The target was a pyrroline-5-carboxylate reductase catalytic N-terminal domain-containing protein from Hyphomicrobiales.

Target sequence: MNYAIIGFGAIGQALARAFARNNIQVSVAARRPLEAIAPLAKAIGPTVTASSPQDALKAQTVILAIPFSEIAGLASTTNWNRKTVIDATNAIDFPDFTPSDLGGKFSSSIVQETLSGAQVVKAFNTIPAAILAQSPEEDGGRRVAFLSGDNPDARKDVSALIDDLGFAPMDLGSLQDGAPQQCFHPLWAKNLILKG

Starting nanobody, numbered sequentially along the chain: DVQLVESGGGLVQAGGSLRLSCAASGFTFDDYVMYWGRQAPGKGREWVSGIDSSGGIKAYAKSVKGRFTISRDNAKNTLYLQMNNLKPEDTALYYCARQKGYSSREMYWGQGTQVTVSS

Backbone model:
């Protein structure tokens, strides 16, 4: 399985640490040049490889850890058809910390429209970067990571990845059924532990 | 009905501290992002700080970052603003707020508590 993270800020680095902790290979790319991010990737772990955006976007599963507003700039960068895209973004306006005006649409629906042909799964958007960077084992259980998406096979693949990264996956169904996962909604930023 | 009642304002000298409280009722407090805003005399209302529903994500206006700390106690349905190193420019009526809906940019505002910082 071939994974890439696009974006190497706090969320991107937290995700890269989760991959490294579980000895899973991942390419990372950002707007910064490869030379600027390669030392950071190496410091995180041997399974984390800095690459160009062009090379990273060859991955079958791409995690978007850039600002939501920058996703439109990715539309023409690769062929998105049948690619699994994990939308870890939140459509938040700063500095006011308010939801972006999306005309009543869900943010991941916009990602899906923008990246034509991509099989979008919203995941990892509910966990703050500092918490996401830590082991998901806590209090004798595993931290819950929610997911939602309109393609069932893509949800199954992303659920398996979440499980491989040590989180407890919780599949909410379609993007519509996953409305509580959206930023500022009741499941967003909840720190839930599934005990077994 | 949504009710937001601020308290803890007052007169304080520059460099001093105050702690504001906002008692919330009429809704499930720990489902909502909460905010502080303020309105200085002759100016429009400005955003000051926001905090997510669990208290893990906090945001601040540039003018108060490093001096103000937002927090919440979900067991007591109370939002707080700790204001340190107060400046005369911080003089304002301070409001807590909740969005009218989870994706809404419209707010329910409290009635406010006055903070006056003397030089």
């Amino acid at each position: 399985m071939n994974y890439a993270i696009i974006g190497f800020g706090a969320i991107g680095q937290a995700l890269a640490r989760a991959f490294a902790r579980n000895n899973i290979q991942v390419s990372v790319a950002a707007r910064r040049p490869l030379e600027a991010i390669a030392p950071l990737a190496k410091a995180i772990g041997p399974t984390v490889t800095a690459s160009s955006p062009q090379d990273a976007l060859k991955a079958q599963t791409v995690i978007l850890a850039i600002p939501f507003s920058e996703i439109a700039g990715l539309a023409s960068t690769t062929n998105w058809n049948r690619k699994t895209v994990i939308d870890a973004t939140n459509a938040i306006d700063f500095p006011d910390f308010t939801p972006s005006d999306l005309g009543g649409k869900f943010s991941s629906s916009i990602v899906q429209e923008t990246l034509s042909g991509a099989q979008v799964v919203k995941a990892f958007n509910t966990i703050p970067a500092a918490i996401l960077a830590q082991s998901p084992e806590e209090d004798g259980g595993r931290r819950v990571a929610f997911l939602s998406g309109d393609n069932p096979d893509a949800r199954k693949d992303v659920s398996a990845l979440i499980d491989d990264l040590g989180f407890a996956p919780m599949d909410l169904g379609s993007l519509q059924d996953g409305a509580p996962q959206q930023c500022f909604h009741p499941l967003w930023a909840k720190n839930l532990i599934l005990k077994g | 009905d949504v009710q937001l009642v601020e308290s803890g304002g007052g007169l304080v000298q520059a460099g001093g501290s105050l702690r504001l409280s906002c008692a919330a009722s009429g809704f499930t407090f720990d489902d909502y992002v909460m905010y502080w805003g303020r309105q200085a005399p002759g100016k429009g209302r400005e955003w000051v700080s926001g905090i997510d529903s669990s208290g893990g994500i906090k945001a601040y206006a540039k003018s108060v970052k490093g001096r103000f700390t937002i927090s919440r106690d979900n067991a007591k349905n109370t939002l707080y603003l700790q204001m340190n190193n107060l400046k005369p420019e911080d003089t304002a009526l301070y409001y807590c707020a909740r969005q009218k809906g989870y994706s809404s940019r419209e707010m329910y505002w409290g009635q406010g508590t006055q903070v006056t910082v003397s030089s």

All structures and outcomes here were predicted by computation, and none has been checked by experiment.

## Variant 1: R105K

Arg105, in the binder's CDR3, formed a salt bridge with target Asp93 and a hydrogen bond to the backbone of target Pro99. With R105K, the design scored above the start and became the parent sequence. Lys105 kept both interactions and added a hydrogen bond to target Thr98. Its compact ammonium group probably fitted among this loop's oxygens more easily than the broad guanidinium of arginine.

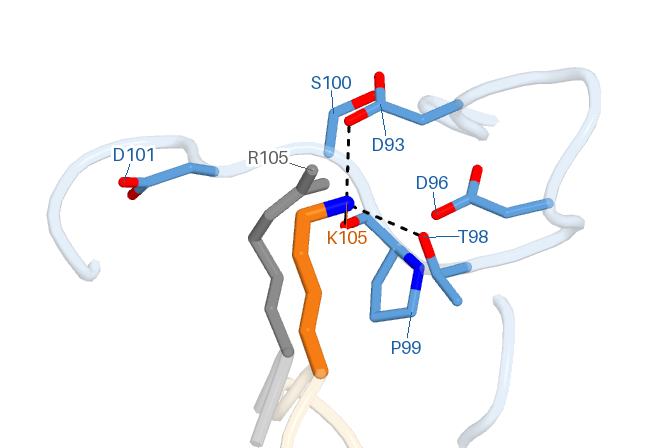
R105K, with the old side chain in gray, the new one in orange, and target residues including Asp93, Thr98 and Pro99 in blue. Each close-up shows one of several predicted models, with close polar atoms joined by dashes; the description keeps to bonds found in a majority of the models.

## Variant 2: G56M and Y102F

G56M added a side chain in CDR2, where glycine had made no lasting contact, and Y102F removed the hydroxyl from a CDR3 ring lying against target His185 and Pro186. The pair scored above the parent sequence, and both edits were carried forward. Met56 reached target Pro128, Ala189 and Asn191, while Phe102 kept the tyrosine's partners. The surface newly covered by methionine is the likelier explanation, although this variant did not separate the edits.

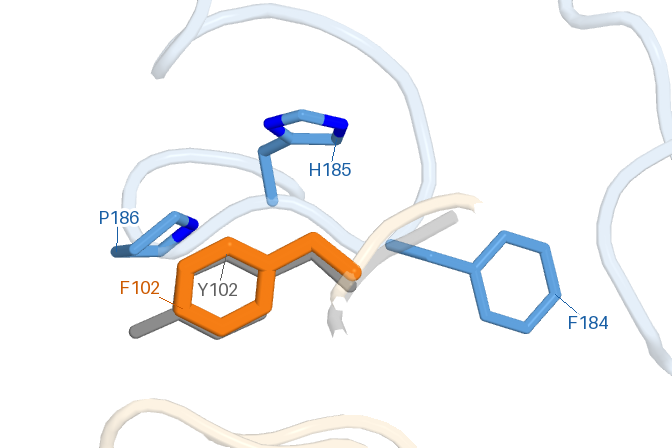
Y102F beside target Phe184, His185 and Pro186.

## Variant 3: Y35R and F102E

Y35R replaced a CDR1 tyrosine that rested on target Phe97 and Thr98 and hydrogen-bonded to the Phe97 backbone. F102E replaced the ring against target His185 and Pro186. This variant scored far below the parent sequence, and the binder could not be placed reliably. Putting charges where aromatic rings had packed was probably costly, but either edit could have been responsible.

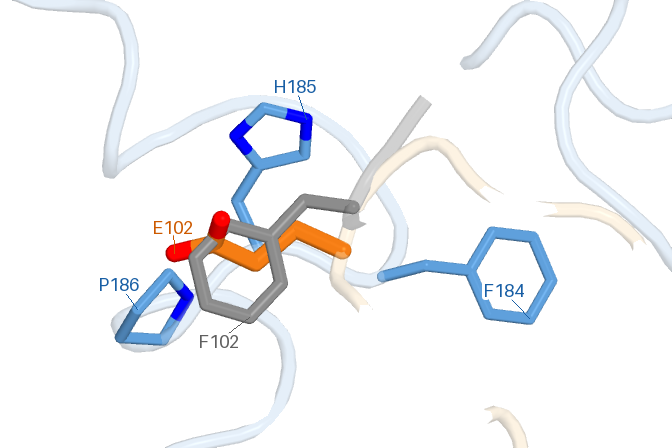
F102E with target Phe184, His185 and Pro186.

## Variant 4: M56Y and F102Y

M56Y put a ring in place of the methionine touching target Pro128, Ala189 and Asn191, and F102Y restored the hydroxyl near target His185 and Pro186. The result scored level with the parent sequence, which was retained. Tyr56 lay against target Pro128 and Ile131, and Tyr102 kept the same partners as phenylalanine. Unless the edits offset each other, position 56 seems to accept different large side chains that reach Pro128, and position 102 either ring.

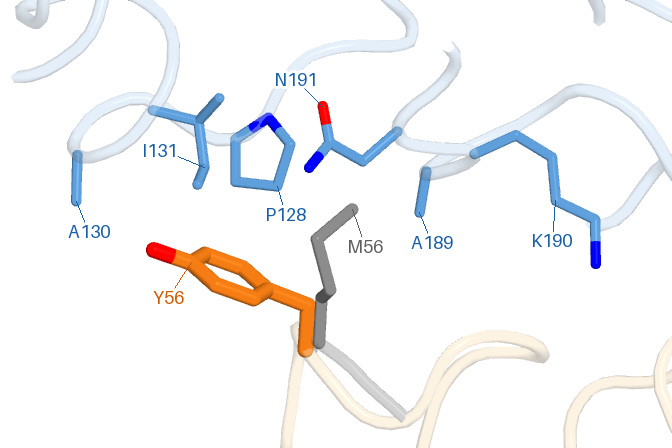
M56Y among target Pro128, Ile131, Ala189 and Asn191.

## Variant 5: D52M

In CDR2, Asp52 sat against target Trp188 and Ala189. D52M, made alone, scored below the parent sequence. Met52 kept those neighbors and reached target Phe97, while binder Val33 gained target Trp188 and binder Phe102 gained target Phe184. However, binder Ile57 lost its packing against Phe97 and Trp188. The long methionine may have crowded out a neighbor better suited to those rings.

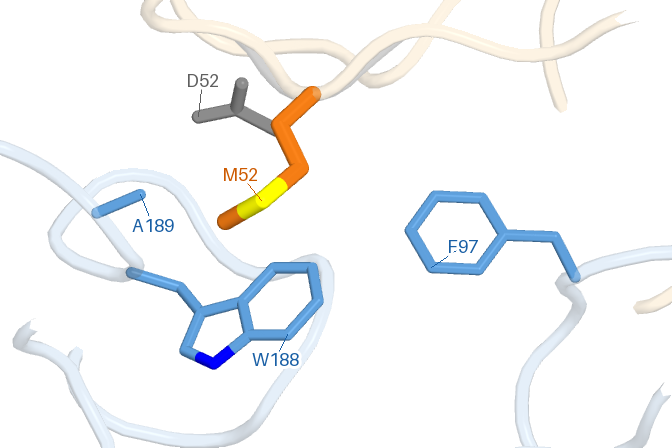
D52M next to target Phe97, Trp188 and Ala189.

## Variant 6: G50V

G50V placed a branched side chain on a CDR2 glycine that only grazed target Phe97. The design scored far below the parent sequence and gave no dependable binding geometry. There may be little room beside Phe97, or valine may have disturbed the nanobody's own packing, but there were no reliable contacts to distinguish these explanations.

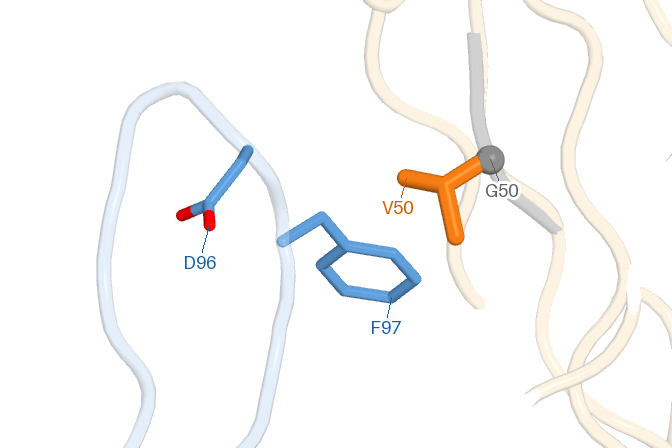
G50V laid onto the parent sequence's pose, near target Asp96 and Phe97.

## Variant 7: I57Y and S103Y

I57Y changed a CDR2 residue nestled against target Phe97, Pro128 and Trp188, and S103Y changed a CDR3 serine hydrogen-bonded to target His185. Together they scored far below the parent sequence. Tyr57 kept Phe97 and Pro128 but lost Trp188. Tyr103 hydrogen-bonded to the target backbone at Ala91 and Ser100 and spread over target Pro99, Ser100, Leu102, Cys183, Phe184 and His185. The contacts do not readily explain so large a drop, though the loss at Trp188 or the strain of fitting two large rings may have contributed.

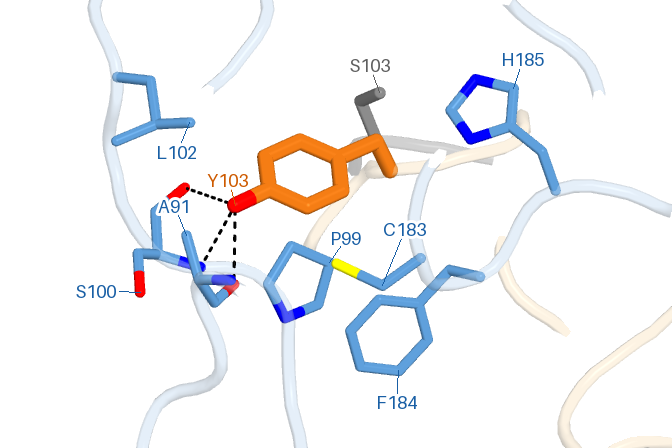
S103Y amid target Ala91, Pro99, Ser100, Leu102, Cys183, Phe184 and His185.

## Variant 8: K105Y

Binder Lys105 paired with target Asp93 and hydrogen-bonded to target Thr98 and the Pro99 backbone. After K105Y, the design scored far below the parent sequence, with its position on the target uncertain. Lysine and arginine could both form the salt bridge and tyrosine cannot, which suggests that positive charge matters here.

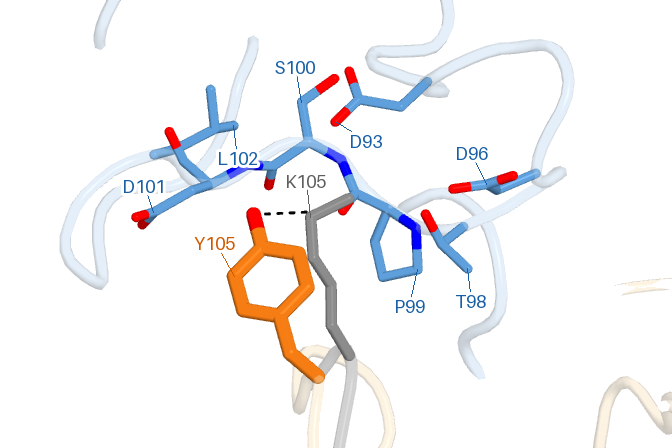
K105Y by the target loop carrying Asp93, Thr98 and Pro99.

## Variant 9: Q99D and F102R

Both edits fell in CDR3. Q99D altered a glutamine that brushed target Pro99 and Phe184, and F102R altered the ring on target His185 and Pro186. The combination scored far below the parent sequence, and no trustworthy model of the complex emerged. Charged groups would be expensive to desolvate against this largely nonpolar patch, which may account for the drop, though each edit's share is unknown.

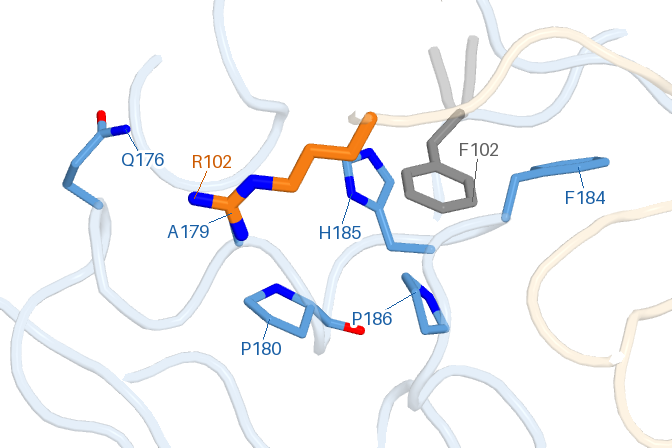
F102R laid onto the parent sequence's pose, with target residues including Phe184, His185 and Pro186.

## Variant 10: D52A and Q99L

D52A shortened the aspartate against target Trp188 and Ala189, while Q99L replaced the glutamine in light contact with target Pro99 and Phe184. This variant scored above the parent sequence and took its place. Ala52 only skimmed target Phe97, Trp188 and Ala189, but Leu99 settled against Pro99 and Phe184, and binder Phe102 also gained Phe184. The benefit could have come from removing a charge beside the tryptophan, from better nonpolar packing by leucine, or from both.

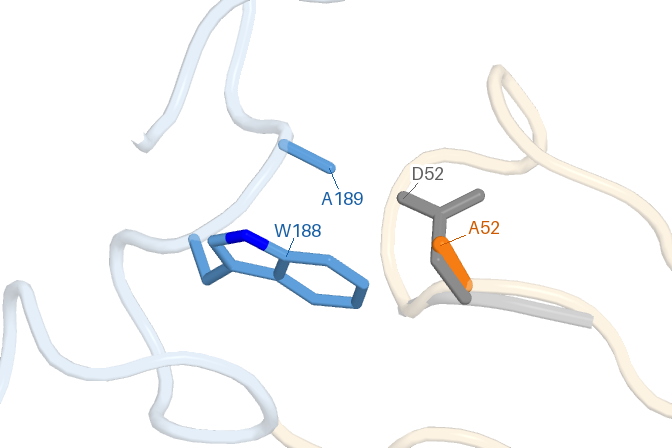
D52A facing target Trp188 and Ala189.

## Variant 11: Y35N

Y35N put a short amide in place of the CDR1 tyrosine that packed against target Phe97 and Thr98 and bonded to the Phe97 backbone. It scored below the parent sequence. Asn35 scarcely reached Phe97, and the hydrogen bond was gone. Binder Trp47 also lost its bond to the target Asp96 backbone, and binder Ile57 and Phe102 came away from target Phe97 and Phe184, respectively, although binder Met56 picked up target Ile131. Tyrosine's reach appears to hold the target loop where other binder residues can engage it.

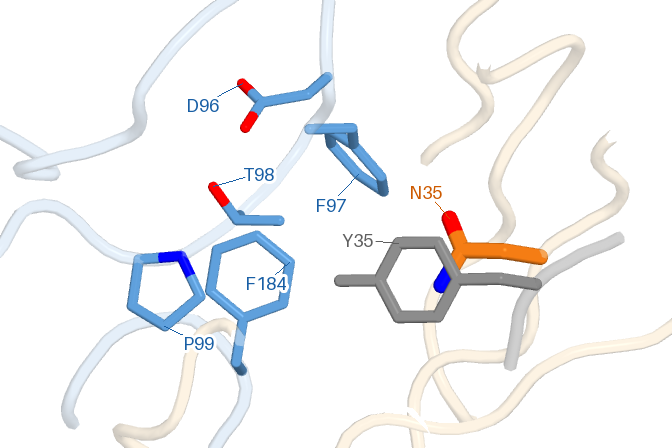
Y35N with target Asp96, Phe97, Thr98, Pro99 and Phe184.

## Variant 12: Y35V and F102T

Y35V and F102T introduced small, branched residues where binder Tyr35 had met target Phe97 and Thr98 and binder Phe102 had covered target Phe184, His185 and Pro186. The pair scored far below the parent sequence and yielded no convincing placement. Neither edit added a charge, so the loss of ring surface at one or both sites, perhaps with the tyrosine's hydrogen bond, was a plausible cause.

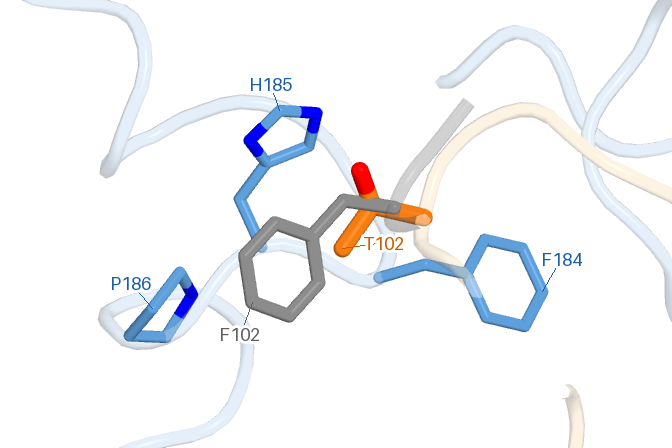
F102T alongside target Phe184, His185 and Pro186.

## Variant 13: V33I

Val33 in CDR1 touched the rings of target Phe97, Phe184 and Trp188. Lengthening it by one carbon with V33I gave a design that scored below the parent sequence. Ile33 touched the same rings, but binder Leu99 lost Phe184. Valine probably filled this space already, so that extra bulk disturbed the packing next door.

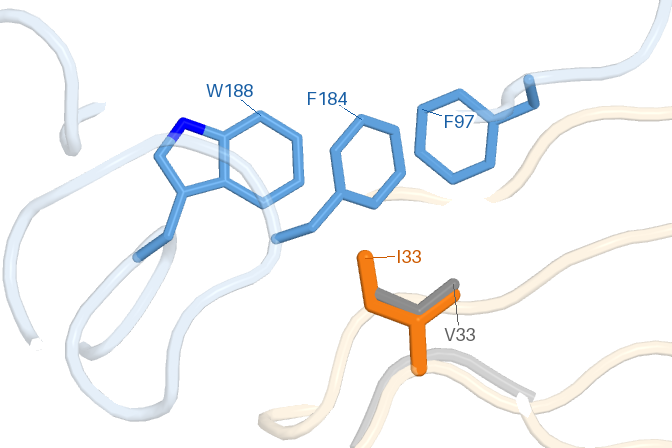
V33I among target Phe97, Phe184 and Trp188.

## Variant 14: V33I and A59W

Here V33I, at the valine among those target rings, was joined by A59W, at a CDR2 alanine resting on target Phe97. This design also scored below the parent sequence. Trp59 contacted Phe97, but binder Ile33, Tyr35 and Ile57 no longer packed against it. The indole may have displaced Phe97 from its other partners, although its own cost is unclear because V33I was unfavorable alone.

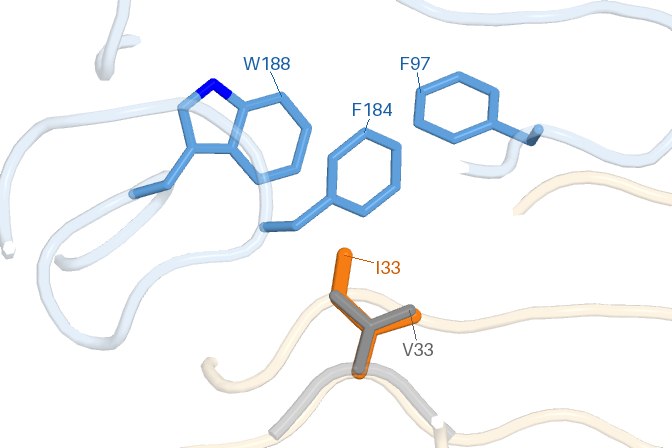
V33I in the paired variant, with target Phe97, Phe184 and Trp188.

## Variant 15: V33F and I57F

V33F enlarged the valine contacting target Phe97, Phe184 and Trp188, and I57F enlarged the isoleucine contacting target Phe97, Pro128, Trp188 and Ala189. With both, the binder scored below the parent sequence. Each phenylalanine kept its predecessor's partners and binder Ser54 gained packing against Ala189, but binder Tyr35 stopped packing against Phe97. Added bulk around Phe97 again seemed to come at a neighbor's expense.

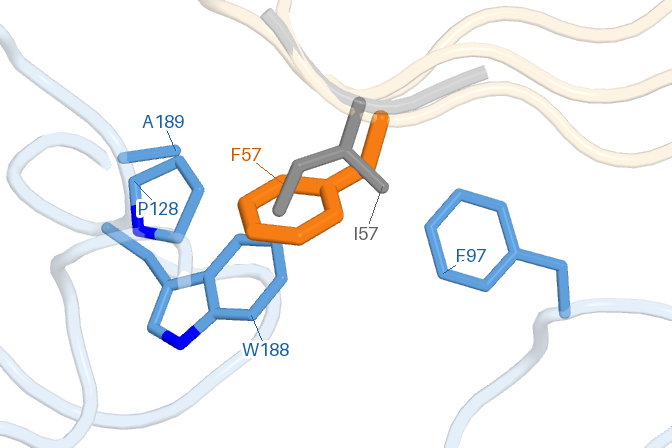
I57F beside target Phe97, Pro128, Trp188 and Ala189.

## Variant 16: Y35T and F102L

Y35T replaced the tyrosine on target Phe97 and Thr98, and F102L replaced the ring on target Phe184, His185 and Pro186. The variant scored far below the parent sequence. Thr35 made no persistent contact, and binder Leu102 kept only His185 and Pro186. Hydrogen bonds from binder Asp30 to target Lys190 and from binder Trp47 to target Asp96 disappeared, as did the packing of binder Ile57 against Phe97. The Trp47 and Ile57 losses echoed Y35N, suggesting that the missing tyrosine explained at least part of the drop.

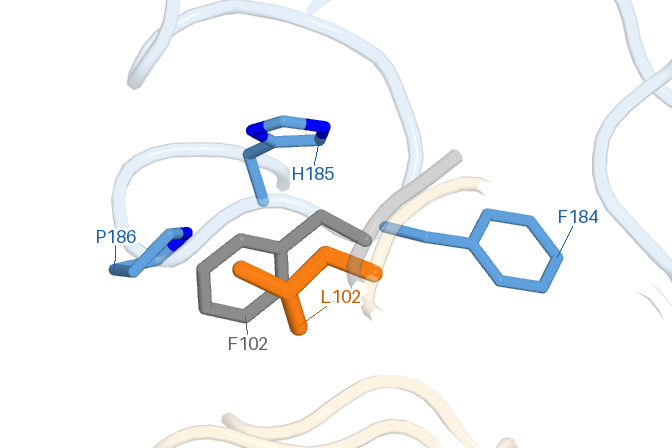
F102L against target Phe184, His185 and Pro186.

## What the predictions favor

The best design was variant 10, carrying D52A, G56M, Q99L, Y102F and R105K. It scored far above the start, and its interface was predicted with confidence.

Its sequence: DVQLVESGGGLVQAGGSLRLSCAASGFTFDDYVMYWGRQAPGKGREWVSGIASSGMIKAYAKSVKGRFTISRDNAKNTLYLQMNNLKPEDTALYYCARLKGFSSKEMYWGQGTQVTVSS

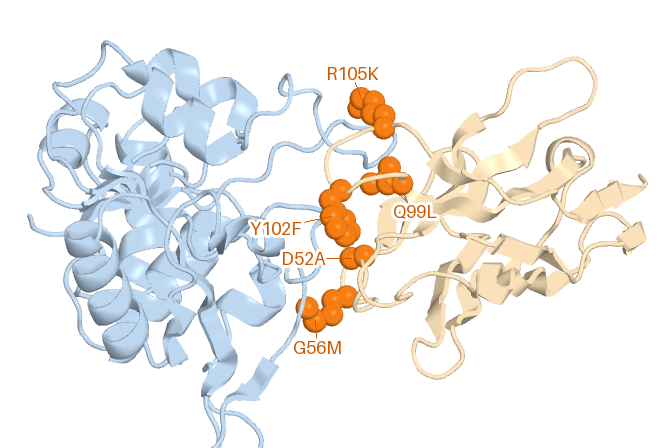
The whole final complex, with the target in pale blue, the binder in pale orange and the side chains that differ from the start as orange spheres.

The predictions favor a closely fitted nonpolar surface against the target loops bearing Phe97, Phe184 and Trp188, held by a few polar anchors. The clearest preferences in the binder are tyrosine at 35, which both packs against Phe97 and bonds to its backbone, and a positive charge at 105, preferably lysine, facing target Asp93. Binder Asp30, Asp31, Ser54 and framework Trp47 also made contacts but were never varied.

Around the target's rings, the models favor modest side chains on the binder: Val33, Gly50, Ala52, Ile57 and Ala59. They also favor a large residue such as methionine at 56 to reach target Pro128, leucine at 99 against target Pro99 and Phe184, and an aromatic ring at 102 over target His185 and Pro186. Several of these preferences rest on paired edits and are less certain. For predicted binding, the changes to avoid are shortening Tyr35, removing the charge at 105, placing charges at 35, 99 or 102, and adding bulk around target Phe97, even when the larger residue makes new contacts of its own.